The target is the head decoration protein from Eubacteriales.

Target sequence: MYFKQTEYESSPEFLASQHYINFTTTISDVGVRADENGRKYVLAGTVIGADGKAATTSTVSSQAVIGILFSTVDVTHGPQPGALMAEGYVIEARLKQAIDNSGTLQEEIKTSLTTKCPKITLR

Starting binder sequence: HNSSGKISEEELNRLMAELAKAARPYADELKNAETDEEMEKVFNSLPPKVQELFRKVLKAEMAYEGQVGGPDEDEILLFMQFFVYRNFQ

Predicted starting complex, target first:
């Protein structure tokens, strides 16, 4: 009776339940700013488009949103594989594109997410 | 360490490319399917070899992500949608 222990770190803060399905895509380093230590991260809870980049209000008109990044990806040295949630239950206010004062995603991003990822439930 | 045969990123990418090539003749139908019902109709209309390849690649994806279990109807349709967005826009 083995458990998989490689992913036993605490659940992402945006998870509302332990039911989810993840698929792999390449996470782009384009436009990712380095932090104070020179590292480039794409953070868990980022809404990701088909181009492997964080969704913006301008990109969602031309590119489908395909999921929410499940685990932070270090792209300091270029694109890297990342786990995207394609199905699951999500606390909207904890997503990286959520507006802190409103606790909701920007409207264009939210519309794309709910339309293109109908198996992701926002709470 | 898990000693079972984990699929490498390179092998997963190879399988995804094989699926993309096999599915390309059906790209318009796949792109136009927006609901589970529409996607299920398209899936059932694909040649059996293409259906089998979708299931094979889904199984490889789930193994790469560490998610055990076989594909079922809901997971296959979800994967098809993800696949279309990633590969056919």
């Amino acid at each position: 009776m083995y458990f998989k222990q490689t992913e036993y770190e605490s659940s992402p803060e945006f998870l509302a339940s332990q039911h989810y399905i993840n698929f792999t895509t390449t996470i782009s380093d384009v436009g990712v700013r380095a932090d104070e230590n020179g590292r480039k991260y794409v953070l868990a809870g980022t809404v990701i488009g088909a181009d492997g980049k964080a969704a913006t209000t301008s990109t969602v008109s031309s590119q489908a949103v395909i999921g929410i990044l499940f685990s932070t990806v270090d792209v300091t040295h270029g694109p890297q594989p990342g786990a995207l949630m394609a199905e699951g239950y999500v606390i909207e206010a904890r997503l990286k594109q959520a507006i802190d004062n409103s606790g909701t995603l920007q409207e264009e991003i939210k519309t794309s997410l709910t339309t293109k990822c109908p198996k992701i439930t926002l709470r | 360490h898990n000693s079972s045969g984990k699929i490498s990123e390179e092998e997963l990418n190879r399988l995804m490319a094989e699926l993309a090539k096999a599915a390309r003749p059906y790209a318009d139908e796949l792109k136009n399917a927006e609901t589970d019902e529409e996607m299920e109709k398209v899936f059932n209309s694909l040649p059996p070899k293409v259906q089998e390849l979708f299931r094979k690649v889904l199984k490889a994806e789930m193994a790469y992500e560490g998610q055990v279990g076989g594909p079922d109807e809901d997971e296959i349709l979800l994967f098809m949608q993800f696949f279309v967005y990633r590969n056919f826009q």

All structures and binding outcomes described here come from computation, not measurement.

## Binder position 58

With lysine in place of Leu58, is binding to the target tightened or loosened? Greatly loosened, the prediction says. Leu58 rests against the target's Phe23, whereas the lysine candidate cannot be placed reliably on the target. A charged side chain is probably a poor partner for that aromatic ring.

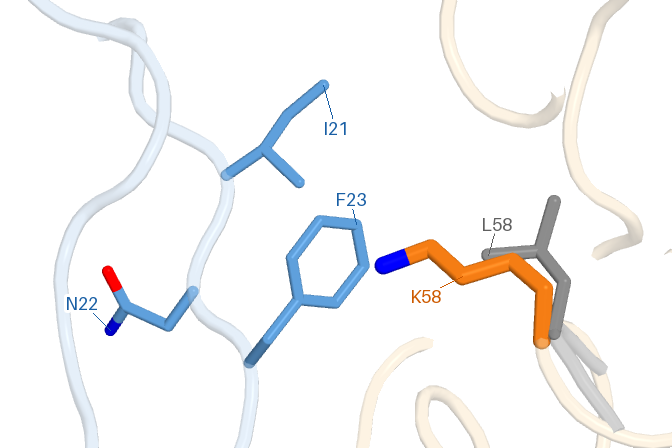
Lysine in place of Leu58, laid onto the earlier design's pose near target Ile21, Asn22 and Phe23, with the old side chain gray, the new one orange and the target's residues blue. Here and below, any dashes link polar atoms that lie close in one sampled model; some don't hold up in repeat predictions, and the text doesn't count them.

## Binder position 78

Suppose histidine stood in place of Leu78. Would this become a poorer binder? Yes, a far poorer one, as modelled. Leu78 nestles among the target's Ile21, Phe23, Ala86 and Lys119, and with histidine no dependable binding arrangement emerges. A flat, polar ring likely fits this mostly greasy patch badly.

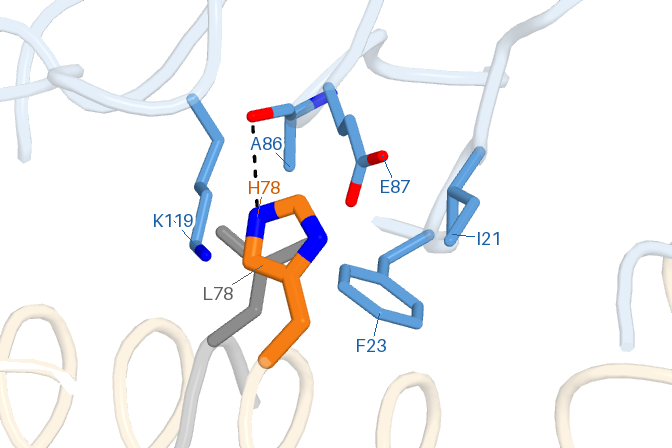
Histidine in place of Leu78, with target Ile21, Phe23, Ala86, Glu87 and Lys119.

## Binder position 86

Is proline in place of Arg86 a gain or a loss for binding? A large predicted loss. Arg86, in the binder's fifth helix, hydrogen-bonds to the backbone of target Thr24 and leans on Thr25. With proline, the binder's position becomes uncertain. Proline cannot donate that bond and tends to disrupt helices, and either could matter.

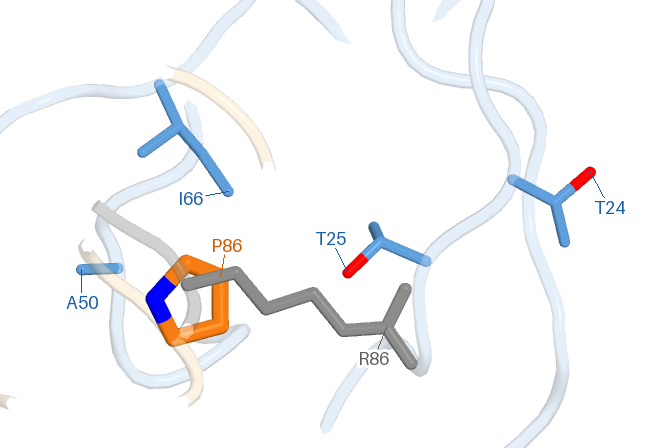
Proline in place of Arg86, with target Thr24, Thr25, Ala50 and Ile66.

## Binder position 64

Does histidine in place of Tyr64 hurt binding? Yes, it is predicted to. Both rings touch the target's Thr24, but the neighboring binder residue Glu65 loses contact with target Phe23 and Ala83. The smaller, more polar ring may support this stretch of the interface less well.

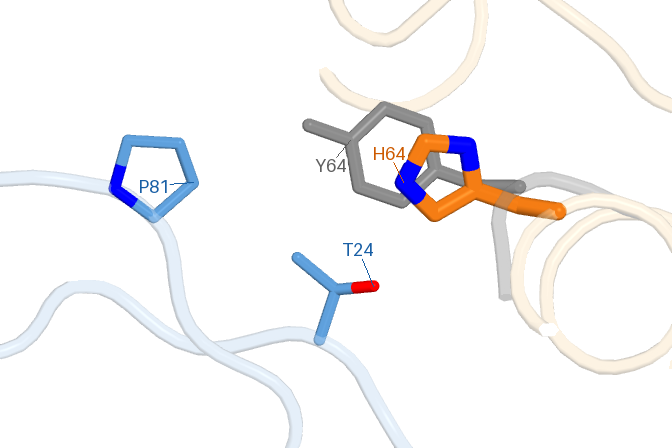
Histidine in place of Tyr64, with target Thr24 and Pro81.

## Binder positions 65 and 78

With methionine in place of Glu65 and phenylalanine in place of Leu78, does binding tighten or loosen? It loosens sharply in the model, which finds no trustworthy placement. Glu65 lies against target Asn22, Phe23 and Ala83 and hydrogen-bonds to Thr24, a bond methionine cannot reproduce. Phenylalanine may also crowd the patch that Leu78 fills, but the two effects cannot be separated.

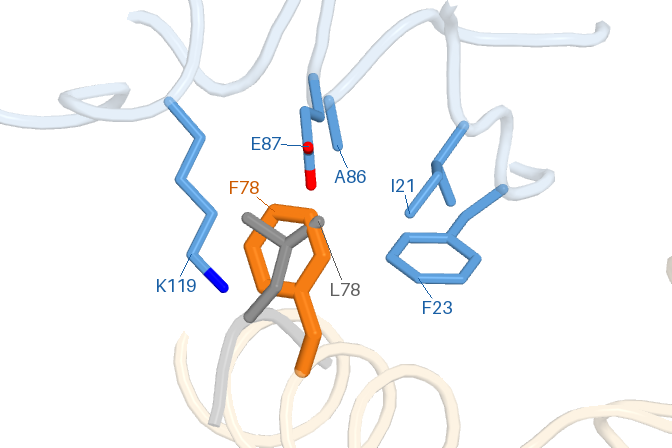
Phenylalanine in place of Leu78, with target Ile21, Phe23, Ala86, Glu87 and Lys119.

## Binder positions 9 and 67

Suppose we had glutamine in place of Glu9 and isoleucine in place of Gln67. Would the binder be poorer? Yes, poorer by prediction, and its placement is doubtful. In the incumbent, the best design so far, Glu9 touches target Pro81, while Gln67, on a loop, hydrogen-bonds to the backbone of target Asn22. Isoleucine's side chain cannot make that bond, though either edit could be responsible.

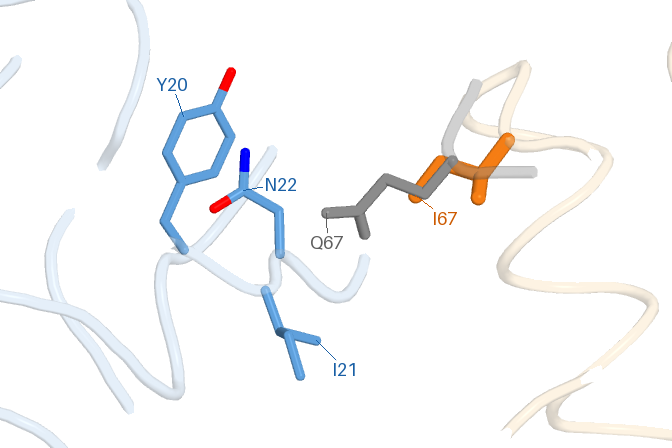
Isoleucine in place of Gln67, laid onto the earlier design's pose near target Tyr20, Ile21 and Asn22.

## A charge reversal at position 86

Would you call glutamate in place of Arg86 a gain or a loss? Computationally, a wash, so the incumbent stays. Glutamate trades arginine's bond to the target's Thr24 backbone for one to Thr25. Binder Phe82 loses touch with target Ile66, and binder Tyr85 with target Ala64. Apparently, neither the positive charge nor that particular backbone bond is essential.

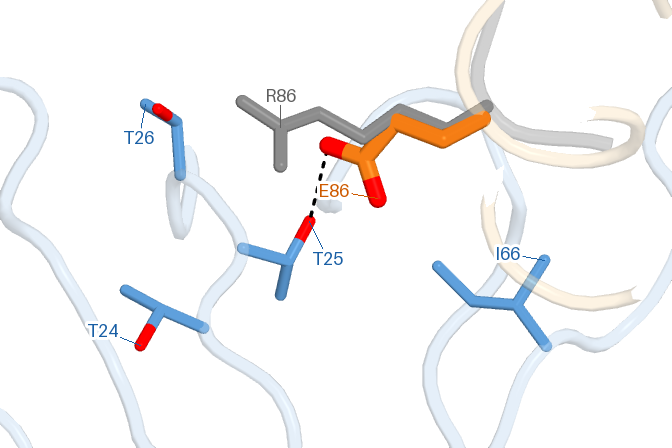
Glutamate in place of Arg86, with target Thr24, Thr25, Thr26 and Ile66.

## No side chain at position 86

Does glycine in place of Arg86 hurt binding? Yes, badly, according to the prediction, which leaves the binder without a convincing position. Arginine and glutamate both suit helices and can hydrogen-bond to the target's Thr24–Thr25 stretch. Glycine and proline offer neither advantage, which could explain all the results here.

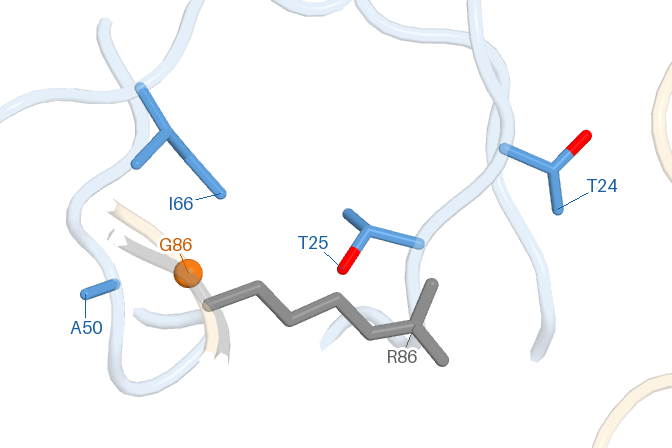
Glycine in place of Arg86, with target Thr24, Thr25, Ala50 and Ile66.

## Binder positions 9 and 61

With alanine in place of Glu9 and aspartate in place of Glu61, is binding tightened or loosened? Tightened, by the look of the model, and this candidate becomes the incumbent with both edits.

Ala9 still touches target Pro81. Asp61, like the glutamate, sits against target Phe23 and Thr24 and hydrogen-bonds to both the backbone and side chain of Thr24. Binder Arg86 switches its backbone bond from target Thr24 to Ala50. The shorter acid may hold the same bonds with less flexibility, but the contacts do not clearly explain the gain, and neither edit can be credited alone.

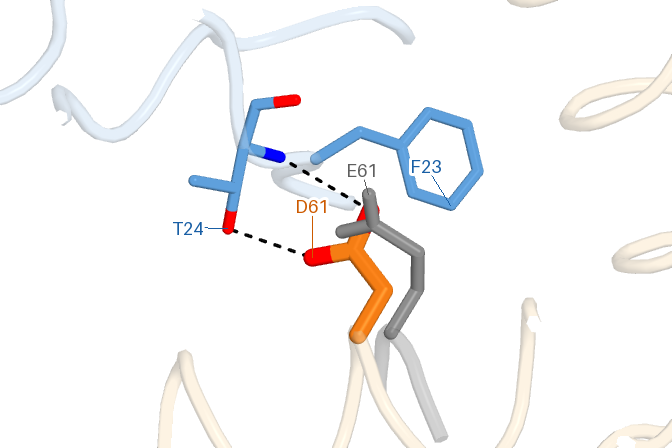
Aspartate in place of Glu61, with target Phe23 and Thr24.

## Binder position 61

Suppose phenylalanine stood in place of Asp61. Would this be a poorer binder? Yes, it is expected to be. The ring still meets target Phe23 and Thr24, but the acid's hydrogen bonds vanish and the binder shifts. Binder Glu65 picks up a bond to the Thr24 backbone, while Phe82 parts from target Ile66 and Leu84, and Arg86 from target Ala50. Nonpolar bulk seems an inadequate substitute for a polar anchor.

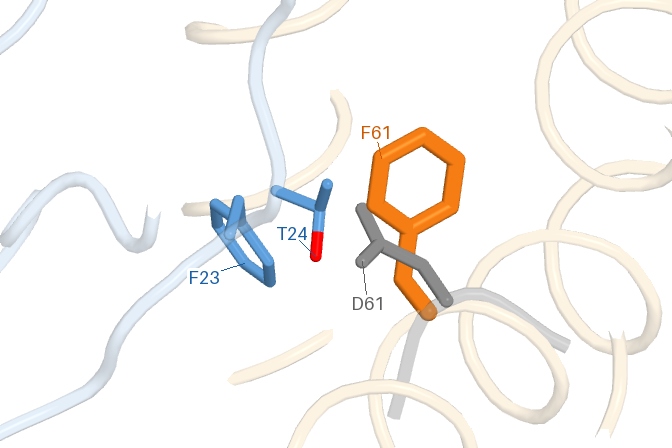
Phenylalanine in place of Asp61, with target Phe23 and Thr24.

## Binder positions 79 and 81

Is the candidate with isoleucine in place of Phe79 and asparagine in place of Gln81 a gain or a loss? A heavy computed loss, with no reliable bound arrangement. Phe79 lies against the target's Phe23, while Gln81 only grazes target Lys116 and Pro118. Losing the aromatic pairing is the more tempting explanation, but neither edit is tested alone.

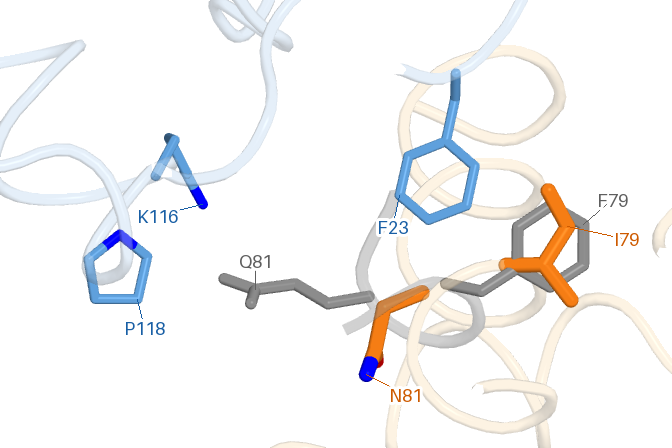
Isoleucine in place of Phe79 and asparagine in place of Gln81, with target Phe23, Lys116 and Pro118.

## Binder position 36

Does tyrosine in place of Asp36 hurt binding? No, predicted binding is essentially unchanged, and the incumbent stays. Asp36, in the third helix, forms a salt bridge with target Lys119, and tyrosine rests against that lysine instead. Binder Gln89 gains contact with target Gln63, while Ala9 leaves target Pro81 and Glu65 lies less closely against target Phe23 and Thr24. The salt bridge appears replaceable.

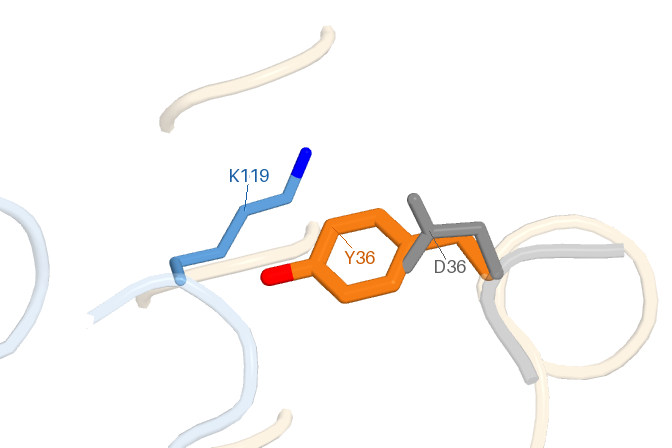
Tyrosine in place of Asp36, with target Lys119.

## Binder position 65

With glutamine in place of Glu65, does binding tighten or loosen? The model says it tightens, and this edit joins the incumbent. Glutamine keeps the hydrogen bond to target Thr24 and the contacts with Phe23 and Ala83, but now leans on Asn22 rather than Thr24. Binder Arg86 returns from target Ala50 to the Thr24 backbone and Thr25, while Phe82 loses target Leu84. A neutral amide may be easier to bury than a second acid close to binder Asp61.

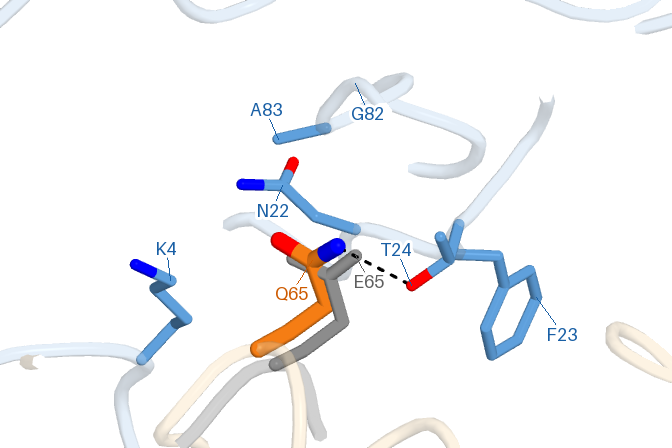
Glutamine in place of Glu65, with target Asn22, Phe23, Thr24 and Ala83.

## The ring at position 64

Suppose phenylalanine stood in place of Tyr64. Would the binder be poorer? No, about as good as before in the prediction, so tyrosine stays. Both rings touch target Thr24 and Pro81. Binder Gln65 gives up target Phe23, Thr24 and Ala83 for a bond to the Asn22 backbone, and Phe82 regains target Leu84. Taken with the histidine result, this suggests that a large, mostly nonpolar ring matters more than the hydroxyl.

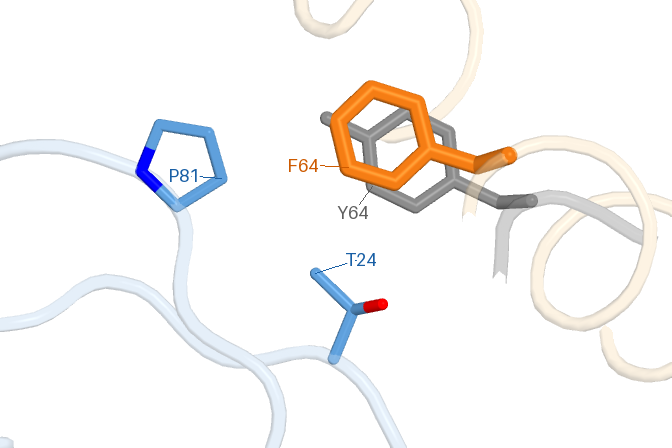
Phenylalanine in place of Tyr64, with target Thr24 and Pro81.

## No side chain at position 65

Is glycine in place of Gln65 a gain or a loss? A large loss, as computed. Glutamine reaches target Asn22, Phe23, Thr24 and Ala83, whereas glycine makes no lasting contact, and binder Ala9 also slips off target Pro81. Removing the side chain probably leaves a gap and may destabilize the fourth helix.

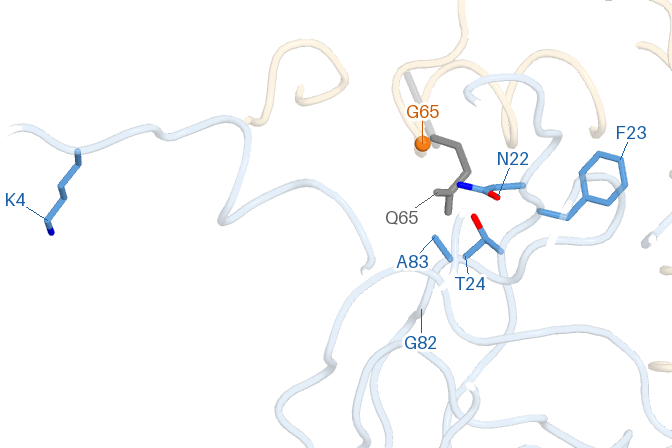
Glycine in place of Gln65, with target Asn22, Phe23, Thr24 and Ala83.

## Binder position 85

Does asparagine in place of Tyr85 hurt binding? No, it is predicted to help greatly, and this candidate becomes the incumbent. Tyrosine lies against target Ala64, Ile66 and Lys116. Asparagine keeps only Ala64 of those surface contacts but hydrogen-bonds to the Lys116 backbone.

Nearby, binder Gln81 settles against target Pro118 and Phe82 against target Leu84. Binder Gln65 exchanges its Phe23 contact and Thr24 bond for a bond to the target's Asn22 backbone, and Ala9 leaves target Pro81. The compact amide plausibly satisfies a backbone group while letting the fifth helix sit more snugly.

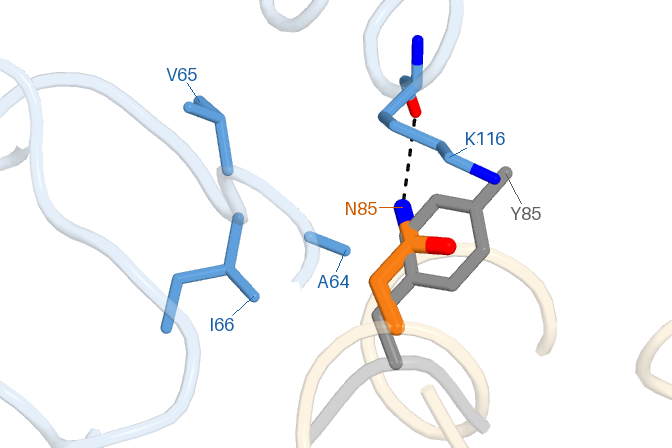
Asparagine in place of Tyr85, with target Ala64, Val65, Ile66 and Lys116.

The best design overall therefore carries Ala9, Asp61, Gln65 and Asn85. It is predicted to bind far better than the starting design, with a confidently modelled interface.

Final binder sequence: HNSSGKISAEELNRLMAELAKAARPYADELKNAETDEEMEKVFNSLPPKVQELFRKVLKADMAYQGQVGGPDEDEILLFMQFFVNRNFQ

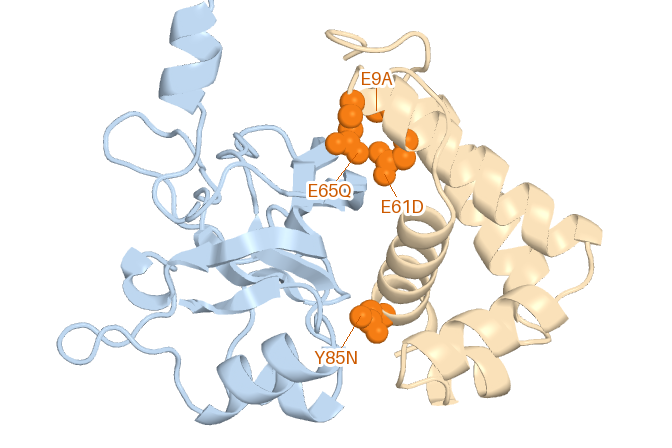
The whole final complex, with the target pale blue, the binder pale orange and the side chains that differ from the start as orange spheres.

## What this target wants

The predictions favor a hydrophobic cluster around the target's Phe23, supplied by binder Leu58, Leu78, Phe79 and Phe82. Lysine at 58 and histidine at 78 are best avoided. The case for keeping Phe79 comes from a paired edit, and that for Phe82 from its contacts alone.

Along the target's Asn22–Thr25 strand, they favor hydrogen-bonding side chains: an acid at binder position 61 for Thr24, glutamine at 65, and a long polar residue of either charge at 86. Position 64 suits tyrosine or phenylalanine better than histidine. Avoid phenylalanine at 61, glycine at 65 or 86, and proline at 86.

Near the target's Lys116, the predictions strongly favor asparagine over tyrosine at binder position 85, where the small amide can bond to the backbone. Position 36 is more forgiving, meeting target Lys119 about equally well with an acid or an aromatic ring.